# Antibody Fv Designs Against Coil Containing Protein: A Mutation-by-Mutation Review

Target, coil containing protein (possibly one domain of it): MIAARFTQRANTITHKVANMNMKNFEYQHLPPHLQEISKPIGELAIAMNESLPDGEEKEIGLRKLLEAKDCLVRSKLGN

Starting antibody Fv (H: heavy chain, L: light chain, each numbered sequentially): VH: QVQLVQSGAEVKKPGASVKVSCKASGYTFTKYLIHWVRQAPGQGLEWMGWIAPKIGVTNYTQMFQGRVTMTRDTSISTAYMEVSRLRSDDTAVYYCAREDLYDYSIYFLGVWGKGTTVTVSS VL: QSALTQPPSASGSPGQSVTISCTGTSSDVGRYYYVSWYQQHPGKAPKLMIYEDSERPSGVPDRFSGSKSGNTASLTVSGLQAEDEADYYCSSYLSYFSFVFGGGTKLTVL

Predicted starting complex, target first:
Amino acid sequence: MIAARFTQRANTITHKVANMNMKNFEYQHLPPHLQEISKPIGELAIAMNESLPDGEEKEIGLRKLLEAKDCLVRSKLGN
Amino acid sequence: QVQLVQSGAEVKKPGASVKVSCKASGYTFTKYLIHWVRQAPGQGLEWMGWIAPKIGVTNYTQMFQGRVTMTRDTSISTAYMEVSRLRSDDTAVYYCAREDLYDYSIYFLGVWGKGTTVTVSS
Amino acid sequence: QSALTQPPSASGSPGQSVTISCTGTSSDVGRYYYVSWYQQHPGKAPKLMIYEDSERPSGVPDRFSGSKSGNTASLTVSGLQAEDEADYYCSSYLSYFSFVFGGGTKLTVL
């Protein structure tokens, strides 16, 4: 499984870096109709980041959530 | 067969405007963002912004806010980029590019036009 | 945001390996951002060589490989050939479909 591979490789890195940069989930600068997509996802991301322990799976999960947000915004842009 | 065909070279005086076209073929034009990237002589690539062709929404880097306008004509699958109040340091090759040749990803520019040389001479 | 930092030049002899670095901050090149690499021959448009840090598009030889550690992405070109002489640019996806490019590296094959 992809997650198992990433988890095993991550354990050999000298230091875990800081949590995912939550700036990528900011939405207030977007047009209002795009905020309909990005706001609930950004709020979910913040909640998960604050409630879950730091670690590889949280970081992977937040990365996937950011990817989902971007795809859903792109869908609203007409894709 | 996915192609972006750009308009020809332009020579402009400072203070003028230039409008470059980018005609798309081989795919559904309205499904993908069109990005614009420029490259001054001997310099690196500089991302300028994008347009979403279906609804005309744009996003520009702060450096180009107020001077760049990106538009499109969906009836002829063509995107346009216009720079106003040209300066000599706007001399560059201007590329159009499309996201995602592979896996419908939005994280890279997979298809590029050949570039349009714009020369701003005093 | 500032351009990503690449060495201005790199060189190697045919058959050798060369690694080109691309350094930014945790907000543009870090573990959680997609990095791409583009090859540009003189007078030509850039060509995508690596996407999503380490993936190769179809048609790109496997002697081109990408990796990322901390705030530094790397492109390694192994088995150097004369046609690899080109400019190489990294880019990072930021958000809302925005990108930043590195300053570029001129690779010379000696």

Every structure and binding outcome below was computed; no laboratory affinity measurement backs any of them.

## CDR-L1 and CDR-L3 on the light-chain side

The first mutant paired L:Y32R with L:Y33N, neighbours in CDR-L1. L:Y32 had packed against the target's E59 and R63, with a backbone hydrogen bond to R63, while L:Y33 hydrogen-bonded to N24. Predicted binding came out about the same, so the starting design remained the current lead. In the model, L:R32 formed a salt bridge with E59, hydrogen-bonded to the backbone of N21 and still packed on R63, but L:N33 only grazed N24. The binder also shifted, and H:E99 lost its salt bridge with R74. A charge pair gained at one end and lost at the other may explain the even result.

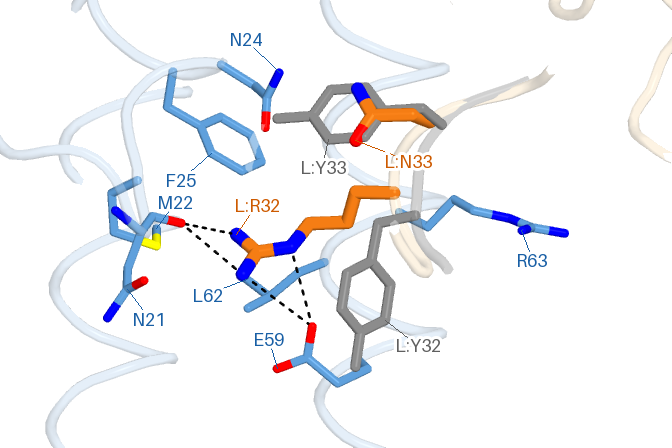
L:Y32R and L:Y33N beside target residues N21, N24, E59 and R63, with the old side chains in gray, the new ones in orange and the target's residues in blue. Throughout, dashed lines are the polar contacts of just the one model drawn; some don't hold up in repeat predictions, and the text doesn't count them.

The next mutant carried L:Y96H in CDR-L3. The tyrosine had rested on a largely greasy patch made by the target's L30, L34 and V73. The mutant scored level with the current lead, which stayed in place. L:H96 kept L30 but otherwise turned to polar company, packing on S38 and K69, hydrogen-bonding to both, and making a backbone hydrogen bond to D70. The new polar contacts probably made up for the lost contact with L34 and V73.

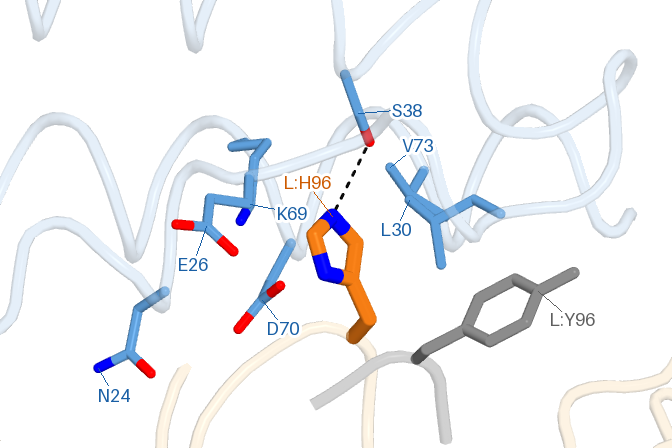
L:Y96H beside target residues L30, S38, K69, D70 and V73.

## CDR-H2, then CDR-H1 with CDR-L3

H:A52P changed a small CDR-H2 residue that packed on the target's L77. The modelled interface deteriorated, and the mutation was dropped. The model gave no trustworthy placement for H:P52, so its new contacts cannot be read. Proline is bulkier than alanine, and the space beside L77 may not have suited it.

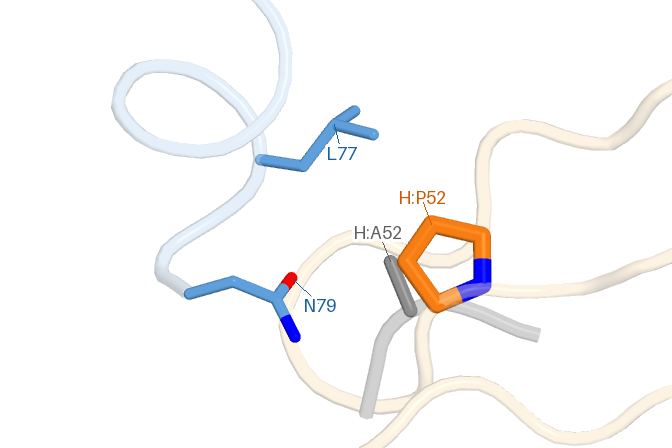
H:A52P beside target residues L77 and N79.

Another mutant combined H:K31Y in CDR-H1 with L:Y96W in CDR-L3. H:K31 had only skimmed R74, G78 and N79; L:Y96 held its place on L30, L34 and V73. The modelled interaction was neither clearly stronger nor clearly weaker, and the lead did not change. H:Y31 still just skimmed G78 and N79. L:W96 packed on H29, L30, K69 and V73 and hydrogen-bonded to H29. Elsewhere, L:Y93 gained a hydrogen bond to R74 while L:Y34 lost its own to E67. One large aromatic had replaced another at L:96, which may be why so little changed overall.

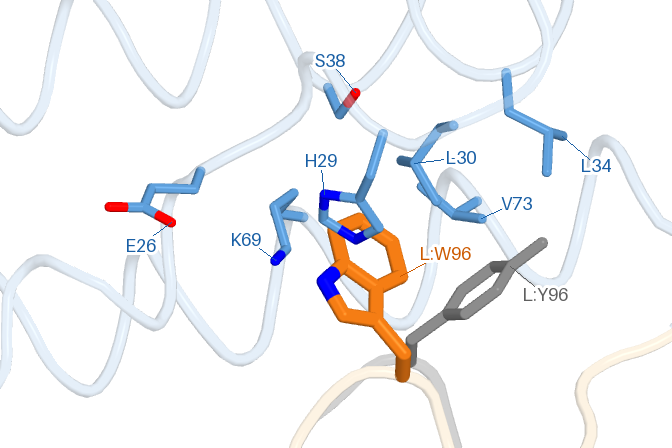
L:Y96W, from the mutant that also carried H:K31Y, beside target residues H29, L30, L34, K69 and V73.

## CDR-L1 near N21, and CDR-H3 near E67

L:S27Y placed a large aromatic in CDR-L1 where a serine had barely met the target's N21. Predicted binding held steady, and the lead was kept. L:Y27 did pack on N21, but the binder resettled: L:Y34 came away from E67, and H:Y107 moved from E67 to R74. The added bulk seems to have bought a local contact at the expense of others.

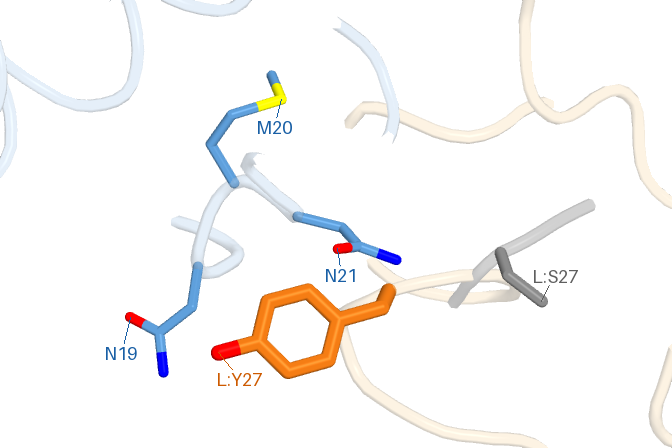
L:S27Y beside target residues N19, M20 and N21.

H:Y107I, in CDR-H3, replaced the tyrosine that packed on the target's E67. This mutant also scored about even with the current lead and was not carried forward. H:I107 had no lasting contact with the target. The shifted pose gave L:E52 a salt bridge with R63, though it also brought that acid close to the like-charged E67, and L:R31 lost its salt bridge with E56. The tyrosine's packing on E67 was apparently not essential, at least when the binder could resettle.

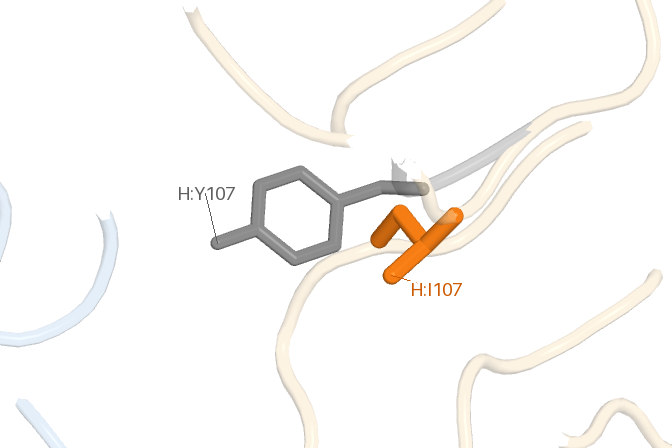
H:Y107I with the old binder laid onto the new pose; no target residue lies close enough to be drawn.

A fourfold mutant brought together H:Y32N, L:S27R, L:R31E and L:Y96I. Before the change, H:Y32 made a backbone hydrogen bond to N79, L:S27 grazed N21, L:R31 formed a salt bridge with E56, and L:Y96 packed on L30, L34 and V73. The mutant was predicted to bind about as well as the lead, which it did not replace. H:N32 merely brushed N79, and L:R27 packed on N21. L:E31 lost the pairing with E56, as expected when an acid replaces a base opposite an acid. L:I96 packed on D70, V73 and R74 and made a backbone hydrogen bond to D70. With four mutations at once, the contribution of each stays hidden.

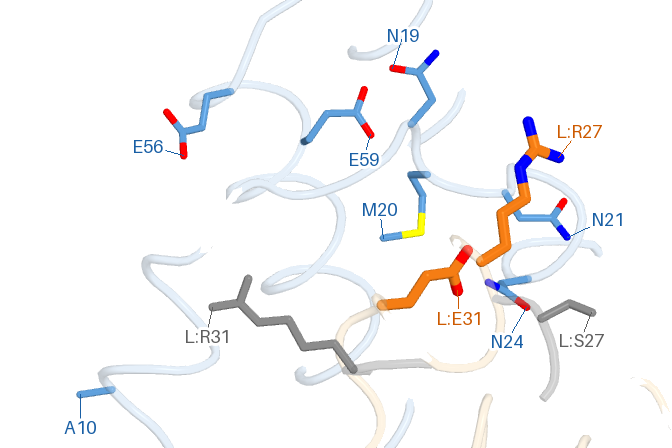
L:R31E and L:S27R, from the fourfold mutant, beside target residues N19, N21, E56 and E59.

## CDR-L3 and CDR-H3 around R74, E67 and D70

L:F97L trimmed a CDR-L3 phenylalanine that packed on D70, V73, R74 and L77. Predicted binding was again much the same, and the lead stood. L:L97 kept only R74, while H:Y107 moved off E67 to pack on R74 and hydrogen-bond to it. Leucine is smaller and not aromatic, which fits its shorter reach; the new contacts at R74 may have compensated.

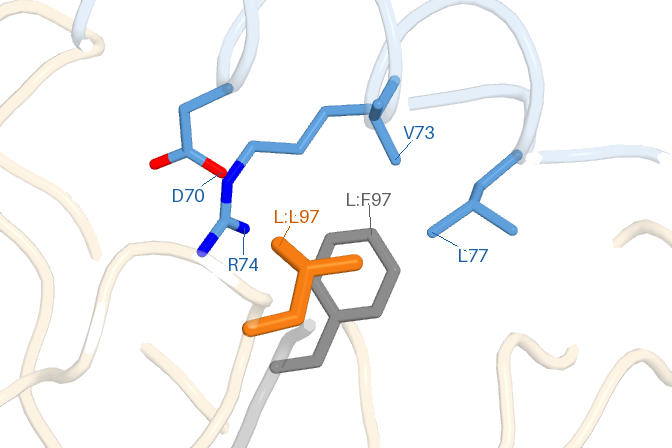
L:F97L beside target residues D70, V73, R74 and L77.

H:Y104G removed a whole side chain from CDR-H3, where the tyrosine had barely touched R74. The modelled interaction got stronger, and H:G104 was carried forward in a new lead. The glycine made a backbone hydrogen bond to R74. Losing the bulky ring probably let the loop sit closer to that arginine.

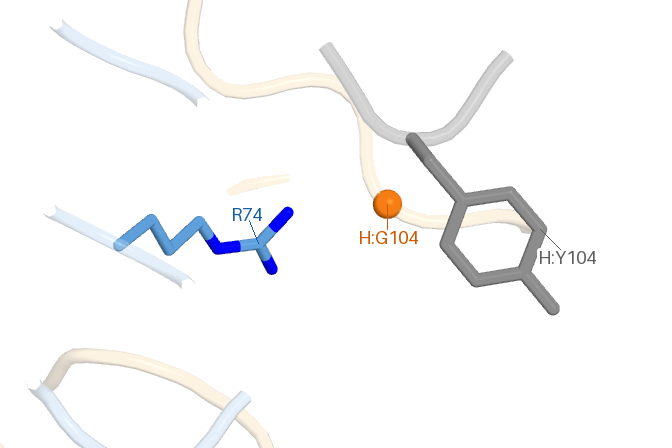
H:Y104G beside target residue R74.

On that lead, the next mutant added H:S105N in CDR-H3 and L:Y93Q in CDR-L3. H:S105 had hardly touched R74, whereas L:Y93 hydrogen-bonded to D70. The modelled interface improved, and both mutations joined the lead. H:N105 packed on E67 and hydrogen-bonded to it, while L:Q93 had no steady contact. As the pose shifted, L:Y33 picked up a hydrogen bond to D70, but L:S95 left N24 and L:Y96 left V73. Asparagine's larger polar side chain suits the acidic E67, though the two mutations were never tested apart.

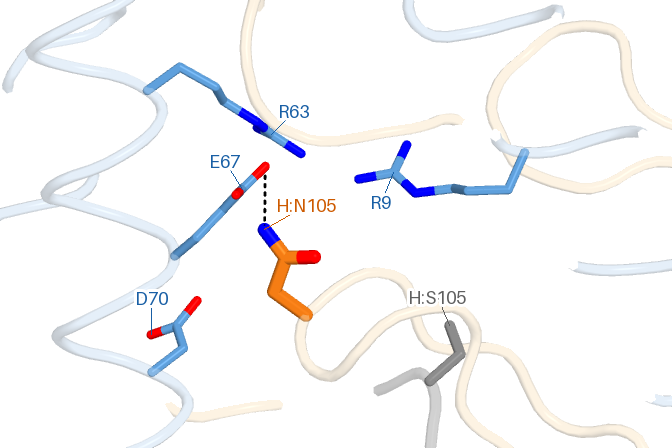
H:S105N, from the mutant that also carried L:Y93Q, with the old binder laid onto the new pose, beside target residues R9, R63, E67 and D70.

H:Y107D was then combined with L:Y96N. In the current lead, H:Y107 only brushed R74, and L:Y96 packed on L30, P31 and L34. This mutant scored far below the lead, and neither mutation was kept. The model could not place either new residue with confidence. L:N96 is smaller and more polar than the tyrosine that sat on those greasy residues, and H:D107 adds a negative charge to a loop already near E67. Either could be to blame, and nothing here separates them.

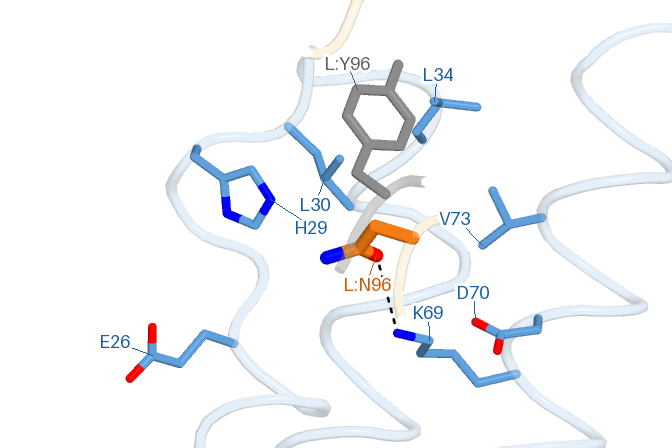
L:Y96N, from the mutant that also carried H:Y107D, beside target residues H29, L30, L34, D70 and V73.

## CDR-H2 and CDR-H1 at the target's C-terminal end

H:I55K altered the CDR-H2 isoleucine that packed on the target's L77. Predicted binding was far weaker, and the lead was retained. H:K55 had no reliable position in the model. A charged side chain is a poor substitute for a greasy one against leucine, which is the likeliest reason.

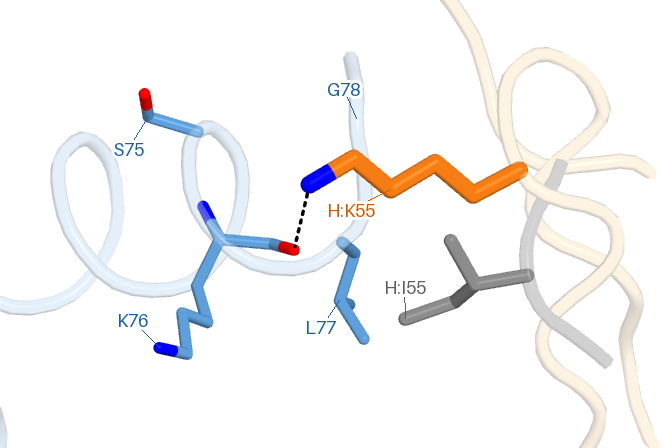
H:I55K beside target residues K76, L77 and G78.

H:K31Q exchanged a CDR-H1 lysine that just reached N79. The mutant scored close to the lead, so the lysine stayed. H:Q31 gained a backbone hydrogen bond to N79, but L:Y33 lost both its packing on L66 and its hydrogen bond to D70. That trade may account for the lack of net change.

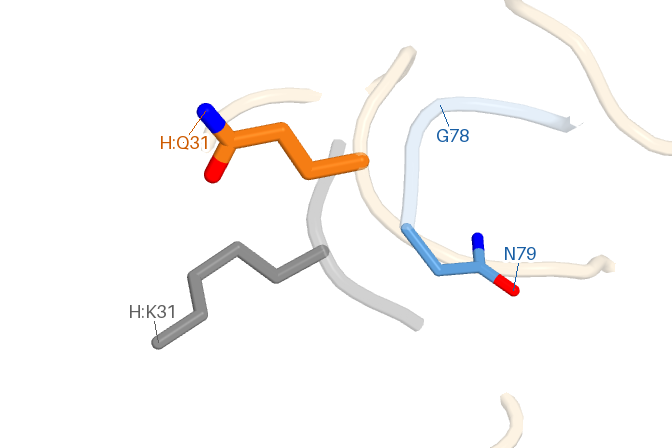
H:K31Q beside target residues G78 and N79.

## CDR-H3 near R9, and sites spread over both chains

H:D103G removed an acid from CDR-H3. H:D103 packed on the target's R9 and formed a salt bridge with it, but also sat near E67, which carries the same charge. The mutant was predicted to bind better, and H:G103 entered the lead. The glycine had no steady contact, and two others were lost: H:Y102 with R5, and L:Y33 with D70. Relief from repulsion by E67 may have outweighed the lost salt bridge.

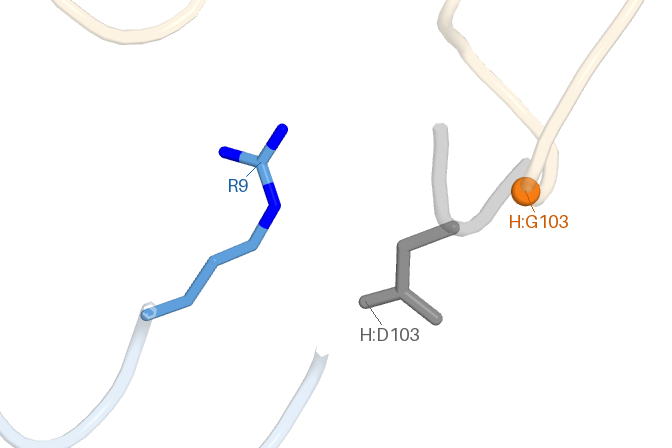
H:D103G beside target residue R9.

Another fourfold mutant joined H:Y32H, L:R31S, L:S54N and L:F99Y. H:Y32 barely met N79, and L:R31 made a backbone hydrogen bond to R63; L:S54 and L:F99 had no steady contact. Predicted binding was stronger, and all four mutations were taken into the lead. H:H32 still barely met N79, and the three new light-chain residues had no steady contact at all. The one gain was H:Y107 packing on R74. The contacts do not explain the improvement, and no single mutation can be credited.

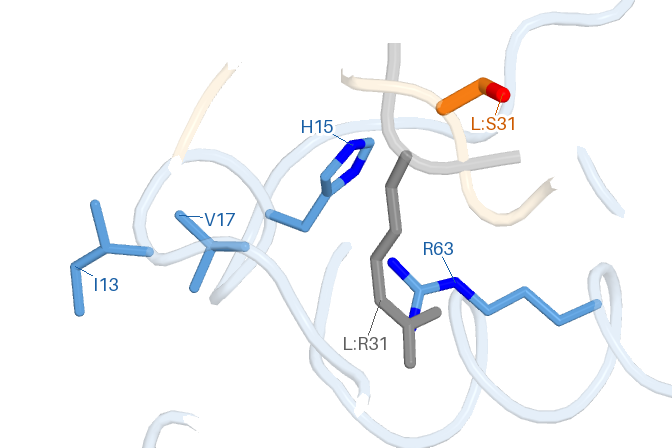
L:R31S, from the mutant that also carried H:Y32H, L:S54N and L:F99Y, beside target residues H15, V17 and R63.

That last mutant was the overall best, predicted to bind far better than the starting design. It carries H:Y32H, H:D103G, H:Y104G, H:S105N, L:R31S, L:S54N, L:Y93Q and L:F99Y.

Final design: VH: QVQLVQSGAEVKKPGASVKVSCKASGYTFTKHLIHWVRQAPGQGLEWMGWIAPKIGVTNYTQMFQGRVTMTRDTSISTAYMEVSRLRSDDTAVYYCAREDLYGGNIYFLGVWGKGTTVTVSS VL: QSALTQPPSASGSPGQSVTISCTGTSSDVGSYYYVSWYQQHPGKAPKLMIYEDNERPSGVPDRFSGSKSGNTASLTVSGLQAEDEADYYCSSQLSYFSYVFGGGTKLTVL

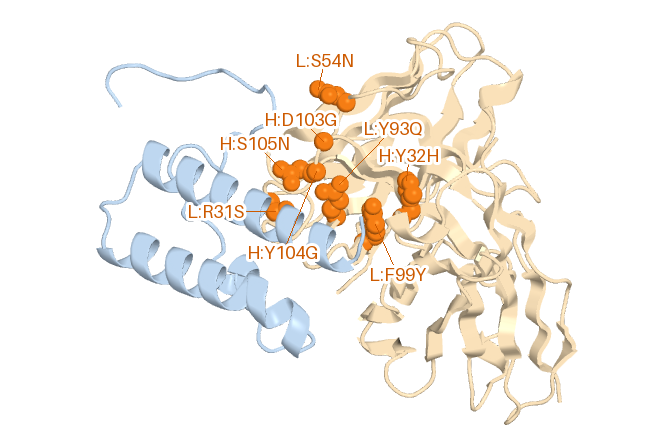
The whole final complex, with the target in pale blue, the binder in pale orange and the side chains that differ from the start as orange spheres.

## What this target wants from a binder

The predictions favor a nonpolar CDR-H2 surface against L77. H:W50, H:A52, H:I55 and H:V57 all pack there in the final model, with H:K54 beside them on G78. Position 55 should stay greasy, since lysine was predicted to be far worse, and position 52 should stay small, with proline avoided.

In CDR-H3, the predictions favor a slim loop with well-placed polar groups. Glycine did better than tyrosine at 104 and better than aspartate at 103, even though the aspartate had a salt bridge with R9. A charge pair is therefore no guarantee of a gain, especially with E67 nearby. H:E99 provides a well-matched acid for R74, though it was never varied. Asparagine at 105 suits E67, but it arrived together with L:Y93Q. At 107, tyrosine and isoleucine scored alike; aspartate is best avoided, with the caveat that it was tried only alongside L:Y96N.

On the light chain, L:Y96 covers L30 and L34, and L:F97 spans D70, V73, R74 and L77. Position 96 tolerated histidine, and also tryptophan and isoleucine in combinations; asparagine is the doubtful choice. Leucine at 97 was about as good as phenylalanine. In CDR-L1, tyrosines at 32 and 33 reach M20, N24, R63, L66, E67 and D70, yet changing both together made little difference. New contacts there, or with N21 through position 27, did not by themselves raise predicted binding.

The broader lesson is to judge a mutation by the whole interface. Several side chains gained a contact while the shifted pose gave up others, and some of the clearest predicted gains came from taking bulk or charge away.